# Side-chain replacements in an antibody Fv against a cold shock domain protein

The target was a cold shock domain-containing protein from a Deltaproteobacteria bacterium.

Target (residues cited without a prefix): MPAGPKSKGKIKKMVRDRGFGFIRGDDGKEVFFHRSGLNAGEYDVLNEGDIVEYIVQEGPRGARAEHVRHATAESATA

Starting Fv (heavy chain H: and light chain L:, each numbered sequentially): VH: QVQLVQSGAEVKKPGSSVKVSCKASGGNFNNLDISWVRQAPGQGLEWMGGILIRYDATNYAQKFQGRVTITADESSAYMELSSLRSEDTAVYYCATIPLEREYGAFDYWGQGTLVTVSS VL: DIQMTQSPSTLSASVGDRVTITCRASQNINTSLAWYQQKPGKAPNLLIYKASNLWTGVPSRFSGSGSGTEFTLTISSLQPDDLATYYCQQSRNIKTFGQGTKVEVK

Here is the predicted structure of the unmutated complex.
């Protein structure tokens, strides 16, 4: 992926009424994500505890996860 | 307790833009989620979008996507609406949720800013 | 988008009456619902959050109930100060308001 390496982790928390959440990465780091960094409908199918893959993007206010989605082959092997 | 004070009323011509400010005090600004809600004369409330200040994360209602831009500086949020039409005549409110709250209800509101779009 | 439909659009009631306003969501929003009161010329004030929680300083005659797709705001004994328009608002997916219910006191 030219946008950076895929990261994997588990959704630690979602605050649905506010449209955001946090992922605990496999590297032990927590990273913020927001529905605005996802396609329509993608936030709504995610749940706390889900195994996900994502791309960490650096921004002016720090890093955040984008393109958060369920891990495909990883969910079968986790 | 958060207090929100908005900029004054504006009269605009069709096709122009308006930028309304919302200054917050009485709390930690970075901990706020600030939204913009408008109300046309005699009509109901309409959510336009919002910004989660700490993370600079914006979200917009589909109706306004492409015409609205919400930004913030150290103590104020701003809403800019472009390509104004007469149906954009409304009172524009800012409203907020402190970040530590997990509900999506607006507990503090600004006083409102009347924007009139007429030729 | 999740559509919120309020009923009735307008109601008139006497002081002391029990008043009920209904709000219906086009899809399940669990308890992600708030109620607001707006008096003429003023910003809305929060009454109820998470369907049934009374906001600070709101008189106990106000209550909210419901979950899923049907919600009710109740004023147990209408007072003259309750002349206002009432709005529901969902927050399950972005935010949308009902069209409002205007309450007139006879």
């Amino acid at each position: 992926m030219p946008a950076g390496p895929k990261s994997k982790g588990k959704i630690k928390k979602m605050v649905r009424d506010r449209g955001f959440g946090f992922i605990r990465g496999d590297d032990g780091k927590e990273v913020f994500f927001h529905r605005s960094g996802l396609n329509a409908g993608e936030y709504d199918v995610l749940n706390e505890g889900d195994i996900v893959e994502y791309i960490v993007q650096e921004g002016p206010r720090g890093a955040r996860a984008e393109h958060v989605r369920h891990a495909t082959a990883e969910s079968a092997t986790a | 307790q958060v207090q929100l004070v908005q900029s004054g009323a504006e009269v605009k011509k069709p096709g122009s833009s308006v930028k309304v400010s919302c200054k917050a005090s009485g709390g930690n600004f970075n901990n706020l989620d600030i939204s913009w809600v408008r109300q046309a004369p005699g009509q109901g409330l309409e959510w336009m979008g919002g910004i989660l200040i700490r993370y600079d994360a914006t979200n917009y209602a589909q109706k306004f996507q492409g015409r609205v831009t919400i930004t913030a500086d150290e103590s104020s949020a701003y809403m800019e609406l472009s390509s104004l039409r007469s149906e954009d005549t409304a009172v524009y409110y800012c409203a907020t949720i402190p970040l530590e709250r997990e509900y999506g209800a607006f507990d503090y509101w600004g006083q409102g800013t009347l924007v009139t779009v007429s030729s | 988008d999740i559509q919120m439909t309020q009923s009735p659009s307008t109601l008139s009631a006497s002081v002391g009456d029990r008043v009920t306003i209904t709000c219906r969501a086009s899809q399940n929003i669990n308890t992600s619902l708030a109620w607001y009161q707006q008096k003429p010329g003023k910003a809305p004030n929060l009454l109820i959050y998470k369907a049934s929680n009374l906001w600070t300083g709101v008189p106990s005659r106000f209550s909210g109930s419901g979950s899923g797709t049907e919600f009710t705001l109740t004023i147990s004994s209408l007072q003259p100060d309750d002349l206002a328009t009432y709005y529901c608002q969902q927050s399950r997916n972005i935010k949308t308001f009902g069209q409002g219910t205007k309450v007139e006191v006879k």

All structures, and all gains, losses and neutral effects described here, were computed rather than measured.

1. The mutant combining H:Asp33Glu in CDR-H1 with H:Ile53Tyr in CDR-H2 scored above the starting design and became the template. H:Glu33 kept the salt bridge to target Arg18, though not the aspartate's packing. H:Tyr53 retained the backbone hydrogen bond to Arg61 and added packing against it, while H:Asp56 gained a salt bridge to the same arginine. A few contacts with Phe20, His34 and Ser36 were lost or exchanged. A firmer hold on Arg61 may explain the gain, but neither replacement was tested alone.

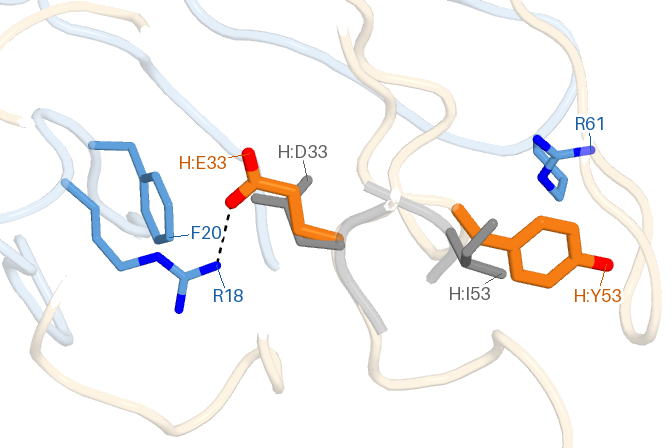
H:Asp33Glu and H:Ile53Tyr near Arg18, Phe20 and Arg61, with the old binder laid onto the new pose, old side chains gray, new ones orange and target residues blue. Throughout, dashed lines are the polar contacts of just the one model drawn; a bond that most other predictions lack is treated as absent in the text.

2. L:Ser91Gly, in CDR-L3, was predicted to bind much more weakly than the template. The serine had donated a hydrogen bond to the backbone of Asp17, whereas glycine, lacking a side chain, only grazed Asp17 and Arg18. Neighbouring L:Arg92 also lost its bonds to Arg35 and Asp44, suggesting that the small hydroxyl side chain helped position the whole loop.

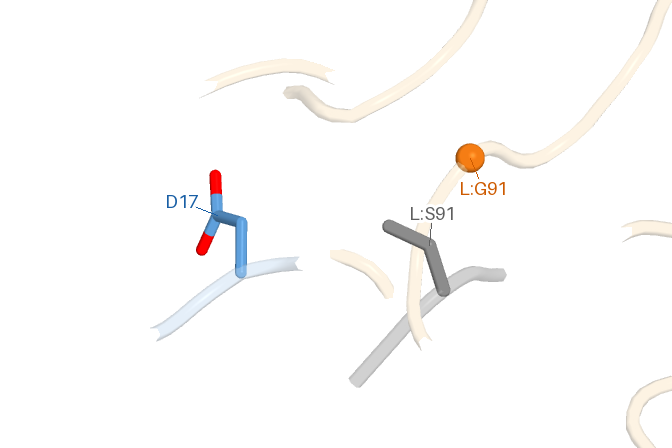
L:Ser91Gly beside target Asp17.

3. For H:Gly104Val, in CDR-H3, the predicted effect was strongly negative. The glycine had lain at the fringe of Asp17 and Arg18, and with valine the complex could not be modelled reliably. A branched side chain may not have fitted there, or the loop may have needed backbone angles that only glycine adopts easily.

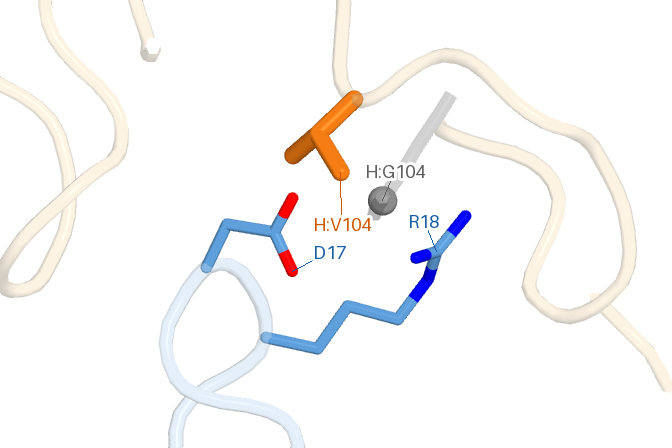
H:Gly104Val with target Asp17 and Arg18.

4. Next door, H:Tyr103Gln scored below the template. Tyrosine and glutamine both made only glancing contact with Asp17 and Arg18, so the contacts did not explain the decline. The aromatic ring may have supported the antibody's own loop structure.

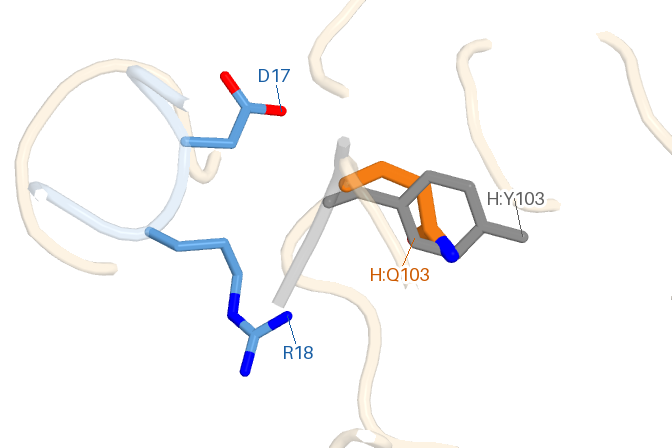
H:Tyr103Gln with target Asp17 and Arg18.

5. Together, H:Leu52Tyr, H:Leu99Phe and L:Ser91Arg were predicted to impair binding severely. In the template, H:Leu52 of CDR-H2 packed against Phe32, H:Leu99 of CDR-H3 made a backbone hydrogen bond to Arg18, and L:Ser91 bonded to Asp17. The mutant had no dependable binding pose. Every replacement added bulk at a contact site, so crowding was plausible, but the responsible position could not be identified.

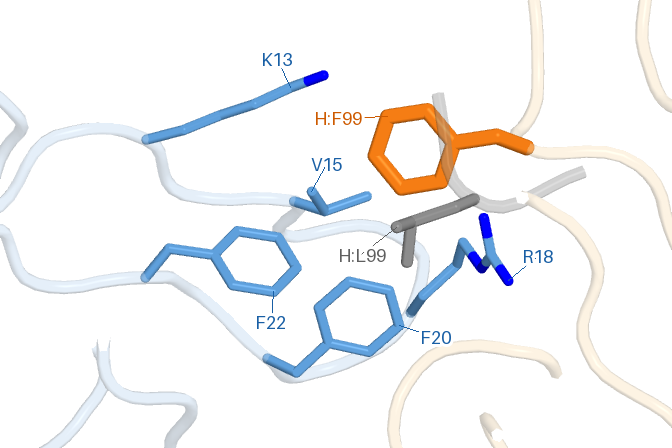
H:Leu99Phe, laid onto the earlier design's pose, with target Lys13, Val15, Arg18, Phe20 and Phe22.

6. The CDR-H3 pair H:Leu99Tyr and H:Arg101Leu scored far below the template. Both original residues had hydrogen-bonded to Arg18 through their backbones, and the mutant gave no trustworthy complex. Such bonds can in principle survive a change of side chain, so the pair may have disturbed the loop shape that presented them.

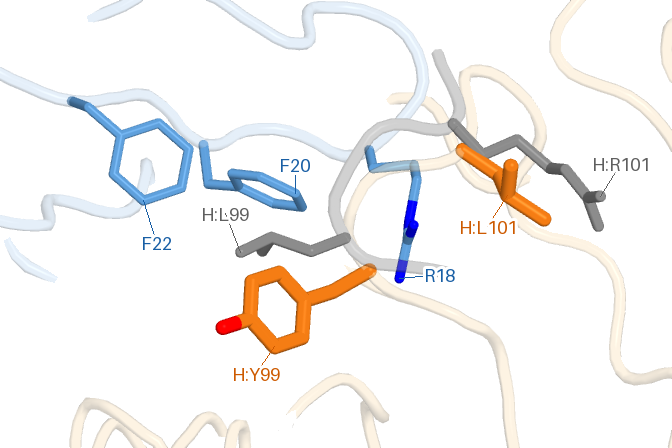
H:Leu99Tyr and H:Arg101Leu with target Arg18, Phe20 and Phe22.

7. Combining H:Arg54Asn, H:Tyr103Leu and L:Arg92Asn was predicted to be very harmful. The heavy-chain residues had been peripheral, H:Arg54 by Arg61 and H:Tyr103 by Asp17 and Arg18. L:Arg92 had done more, packing against Arg35 despite their like charges, bonding to it through the backbone and forming a salt bridge with Asp44. The mutant's placement was too uncertain to read new contacts or apportion the loss.

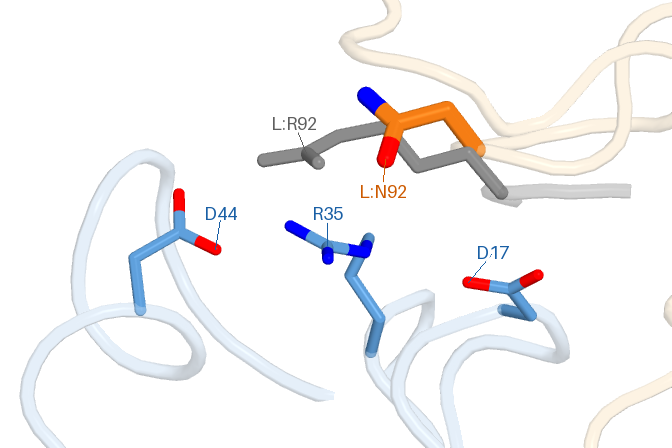
L:Arg92Asn, laid onto the earlier design's pose, with target Asp17, Arg35 and Asp44.

8. The mutant carrying H:Asn28Thr, H:Tyr53Pro and L:Arg92Phe was predicted to bind more weakly. Position 28 in CDR-H1 made no persistent contact either way. Proline gave up the tyrosine's packing and backbone bond to Arg61, and the H:Asp56 salt bridge went too, although H:Thr58 now touched that arginine. L:Phe92 kept the packing and backbone bond to Arg35 and removed the charge repulsion, but could not pair with Asp44. Either set of losses could have mattered.

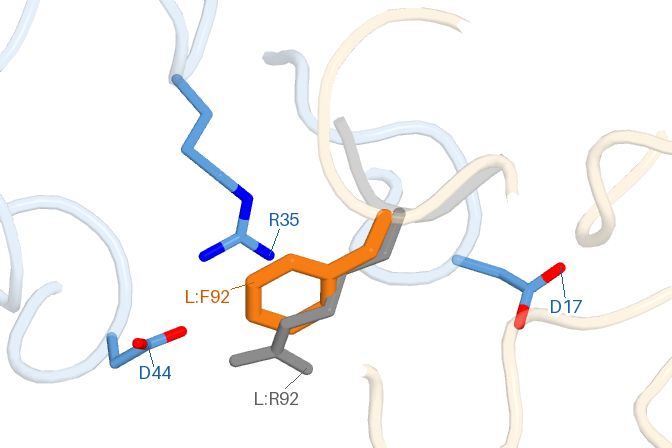
L:Arg92Phe with target Asp17, Arg35 and Asp44.

9. H:Ala57Val, in CDR-H2, was predicted to improve binding and was carried into the template. Alanine had packed against Phe32, while valine packed against His34. H:Leu52 lost its Phe32 contact and L:Arg92 came near the like-charged Arg16, so the contacts were not uniformly better. The slightly larger hydrophobic side chain probably fitted this aromatic face of the target's sheet more snugly.

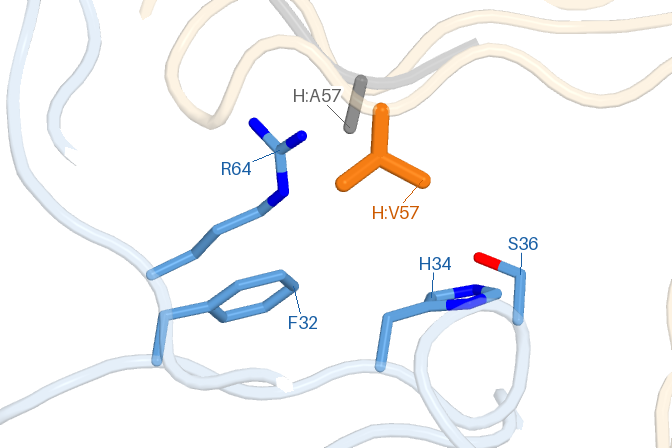
H:Ala57Val with target Phe32, His34, Ser36 and Arg64, the old binder laid onto the new pose.

10. The predicted effect of H:Glu100Lys, a charge reversal in CDR-H3, was negative. Neither side chain did more than brush Arg18. H:Leu52 regained Phe32 and L:Arg92 moved away from Arg16, neither of which accounted for a decline. Longer-range repulsion from this basic part of the target was one possibility.

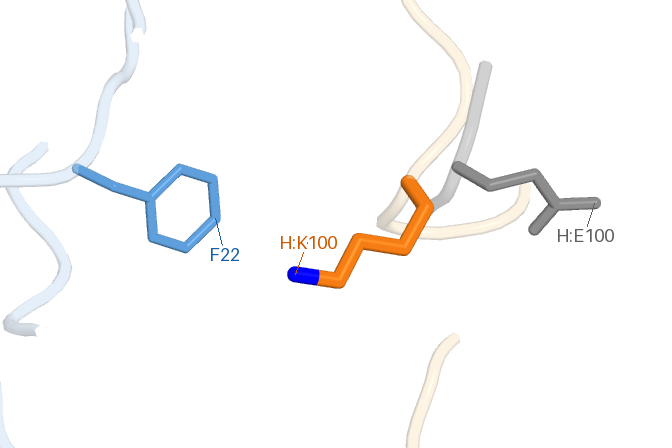
H:Glu100Lys with target Phe22.

11. H:Arg54Thr, in CDR-H2, also scored below the template. Arginine had made little contact with Arg61, and threonine stayed at the margin of Arg61 and Gly62. H:Leu52 and H:Leu99 even gained packing against Phe32 and Phe20, respectively, so the contacts offered no clear reason for the result.

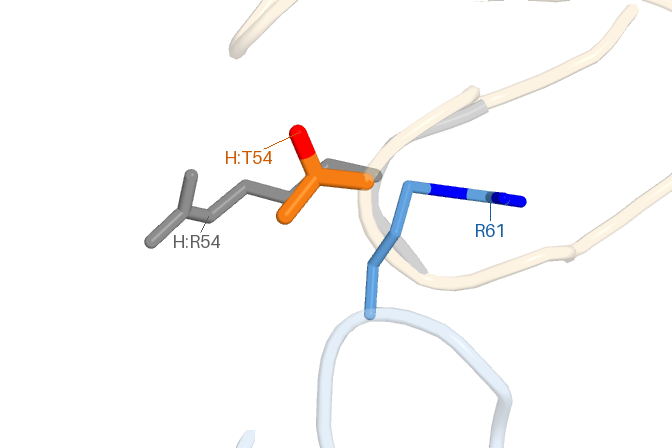
H:Arg54Thr beside target Arg61.

12. In CDR-L3, L:Asn93Arg was predicted to be harmful. Both residues packed against Arg35, but the replacement put a positive charge beside that arginine, where L:Arg92 already supplied one. Repulsion was the likely cost of giving up the neutral amide.

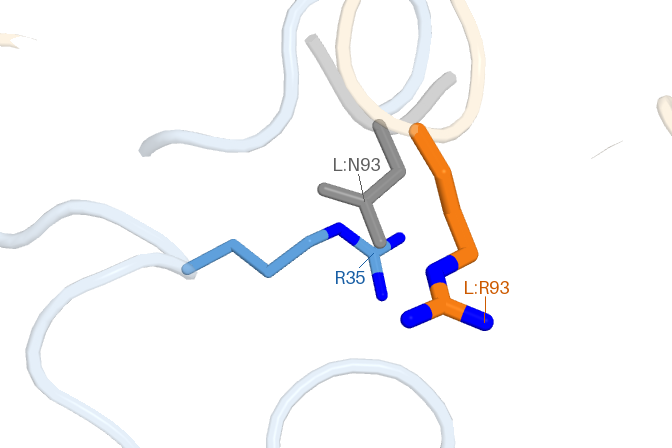
L:Asn93Arg beside target Arg35.

13. With H:Leu52Phe, H:Asn59Asp and H:Glu100Lys together, the mutant was predicted to bind more tightly, and it became the template. H:Leu52 had been packing against Phe20, whereas phenylalanine spanned Phe20, Phe32 and His34. H:Asp59, also in CDR-H2, packed against His34 and Ser36, which asparagine had only skimmed. H:Lys100 had no lasting contact. Nearby, H:Arg54, H:Tyr55 and H:Val57 gained packing against Arg61, Gly62 and Arg64, respectively. Since H:Glu100Lys alone had been unfavorable, the benefit probably came from CDR-H2, though its replacements were not separated.

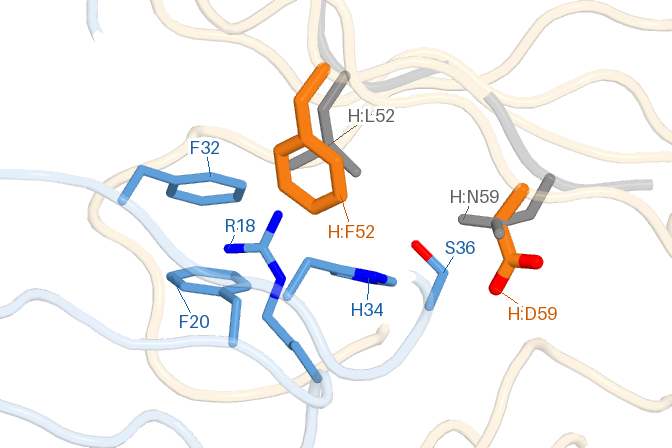
H:Leu52Phe and H:Asn59Asp with target Arg18, Phe20, Phe32, His34 and Ser36.

14. L:Ser91Asp was predicted to impair binding. The serine's hydrogen bond to the Asp17 backbone gave way to a carboxylate close to that residue's own negative charge. L:Ser32 also lost packing against Asp17, and H:Glu102 against Lys13. As with glycine, the site appeared to miss its small, neutral hydrogen-bond donor.

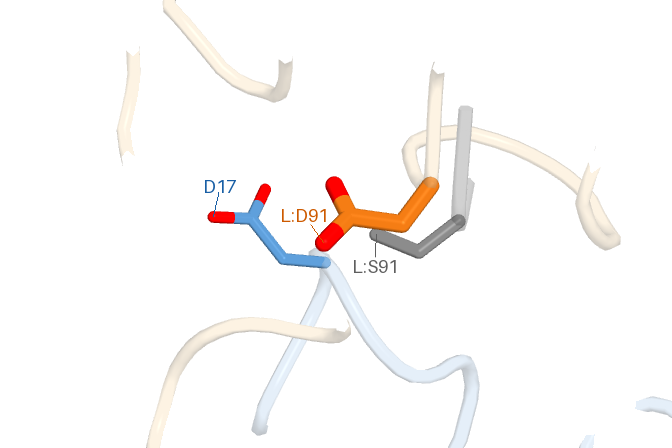
L:Ser91Asp beside target Asp17.

15. Pairing H:Arg54Leu with H:Leu99Tyr had a strongly negative predicted effect. H:Leu54 largely lost the arginine's packing against Arg61, and H:Tyr99 kept the backbone bond to Arg18 but not the packing against Phe20. CDR-H2 also lost contacts with Gly62 and Arg64, despite gains at Pro60 and, in CDR-H3, at Arg18. Every mutant with an aromatic residue at H:99 had scored far below its template, hinting at limited room, but each carried other replacements.

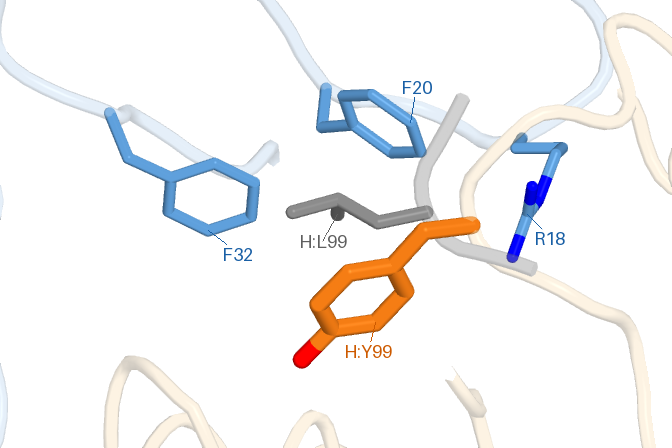
H:Leu99Tyr with target Arg18, Phe20 and Phe32.

16. H:Thr58Lys, in CDR-H2, scored level with the template and was not retained. Both residues lay at the edge of Ser36, which probably left room for the longer side chain. The H:Asp56 salt bridge to Arg61 and the H:Asp59 packing against His34 disappeared without an evident penalty.

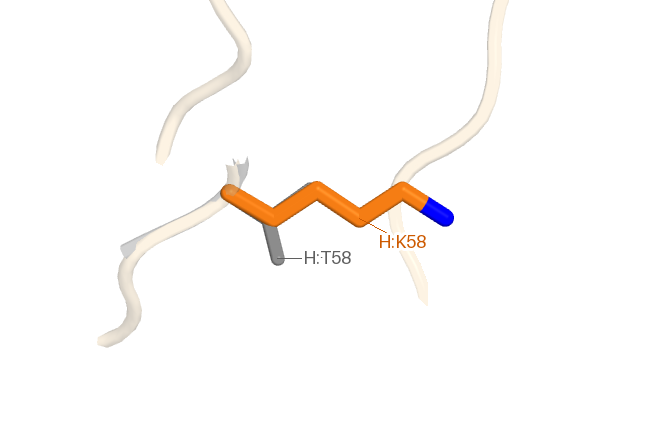
H:Thr58Lys, with no target residue close enough to be drawn.

17. The CDR-H3 mutant H:Pro98Ser was predicted to bind more weakly than the template. Serine preserved the backbone bond to Arg18, and L:Arg92 gained a salt bridge to Asp44, but H:Arg54 and H:Tyr55 lost contacts with Arg61, Gly62 and Arg64. Proline's rigidity may have helped set the pose of the whole Fv.

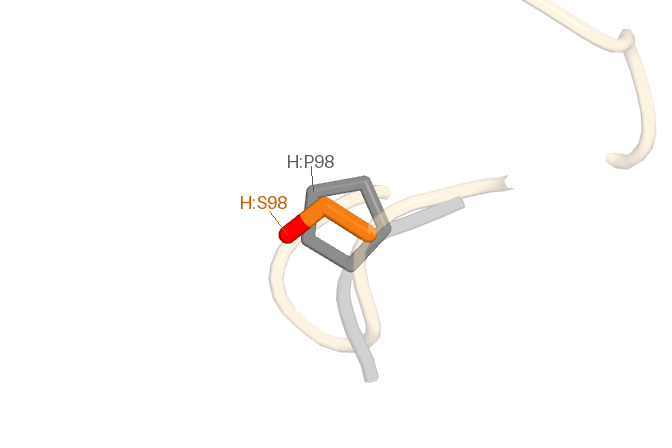
H:Pro98Ser, with no target residue close enough to be drawn.

The best design was mutant 13, which scored far above the starting Fv and had a confidently modelled interface. It carried H:Asp33Glu, H:Leu52Phe, H:Ile53Tyr, H:Ala57Val, H:Asn59Asp and H:Glu100Lys, with the light chain unchanged.

Final Fv: VH: QVQLVQSGAEVKKPGSSVKVSCKASGGNFNNLEISWVRQAPGQGLEWMGGIFYRYDVTDYAQKFQGRVTITADESSAYMELSSLRSEDTAVYYCATIPLKREYGAFDYWGQGTLVTVSS VL: DIQMTQSPSTLSASVGDRVTITCRASQNINTSLAWYQQKPGKAPNLLIYKASNLWTGVPSRFSGSGSGTEFTLTISSLQPDDLATYYCQQSRNIKTFGQGTKVEVK

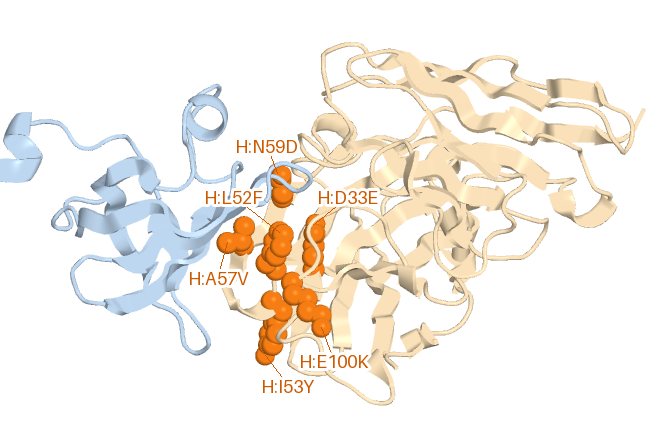
The final complex, with the target pale blue, the binder pale orange and side chains that differ from the start shown as orange spheres.

The predictions favored hydrophobic cover for the target's Phe20, Phe32 and His34, supplied by an aromatic ring at H:52, a compact valine at H:57, tyrosine at H:55 and leucine at H:99. Beside that patch, H:Tyr53, H:Arg54 and H:Asp56 held Arg61, while H:Asp59 rested against His34 and Ser36. Of the adopted replacements, only H:Ala57Val was shown to score higher on its own.

Around Arg18, the favored arrangement was an acidic side chain at H:33, packing from H:Ile97 and backbone hydrogen bonds from H:Pro98, H:Leu99 and H:Arg101, with H:Glu102 pairing with Lys13. On the light chain, small hydroxyl side chains at L:32 and L:91 suited Asp17, and L:Arg92 with a neutral L:Asn93 met Arg35.

The predictions argued against adding negative charge beside Asp17 or further positive charge beside Arg35, against removing the L:Ser91 side chain and, less conclusively, against aromatic bulk at H:99. They also favored keeping H:Arg54, H:Pro98, H:Tyr103 and H:Gly104, where replacement was costly even though direct side-chain contact with the target was limited.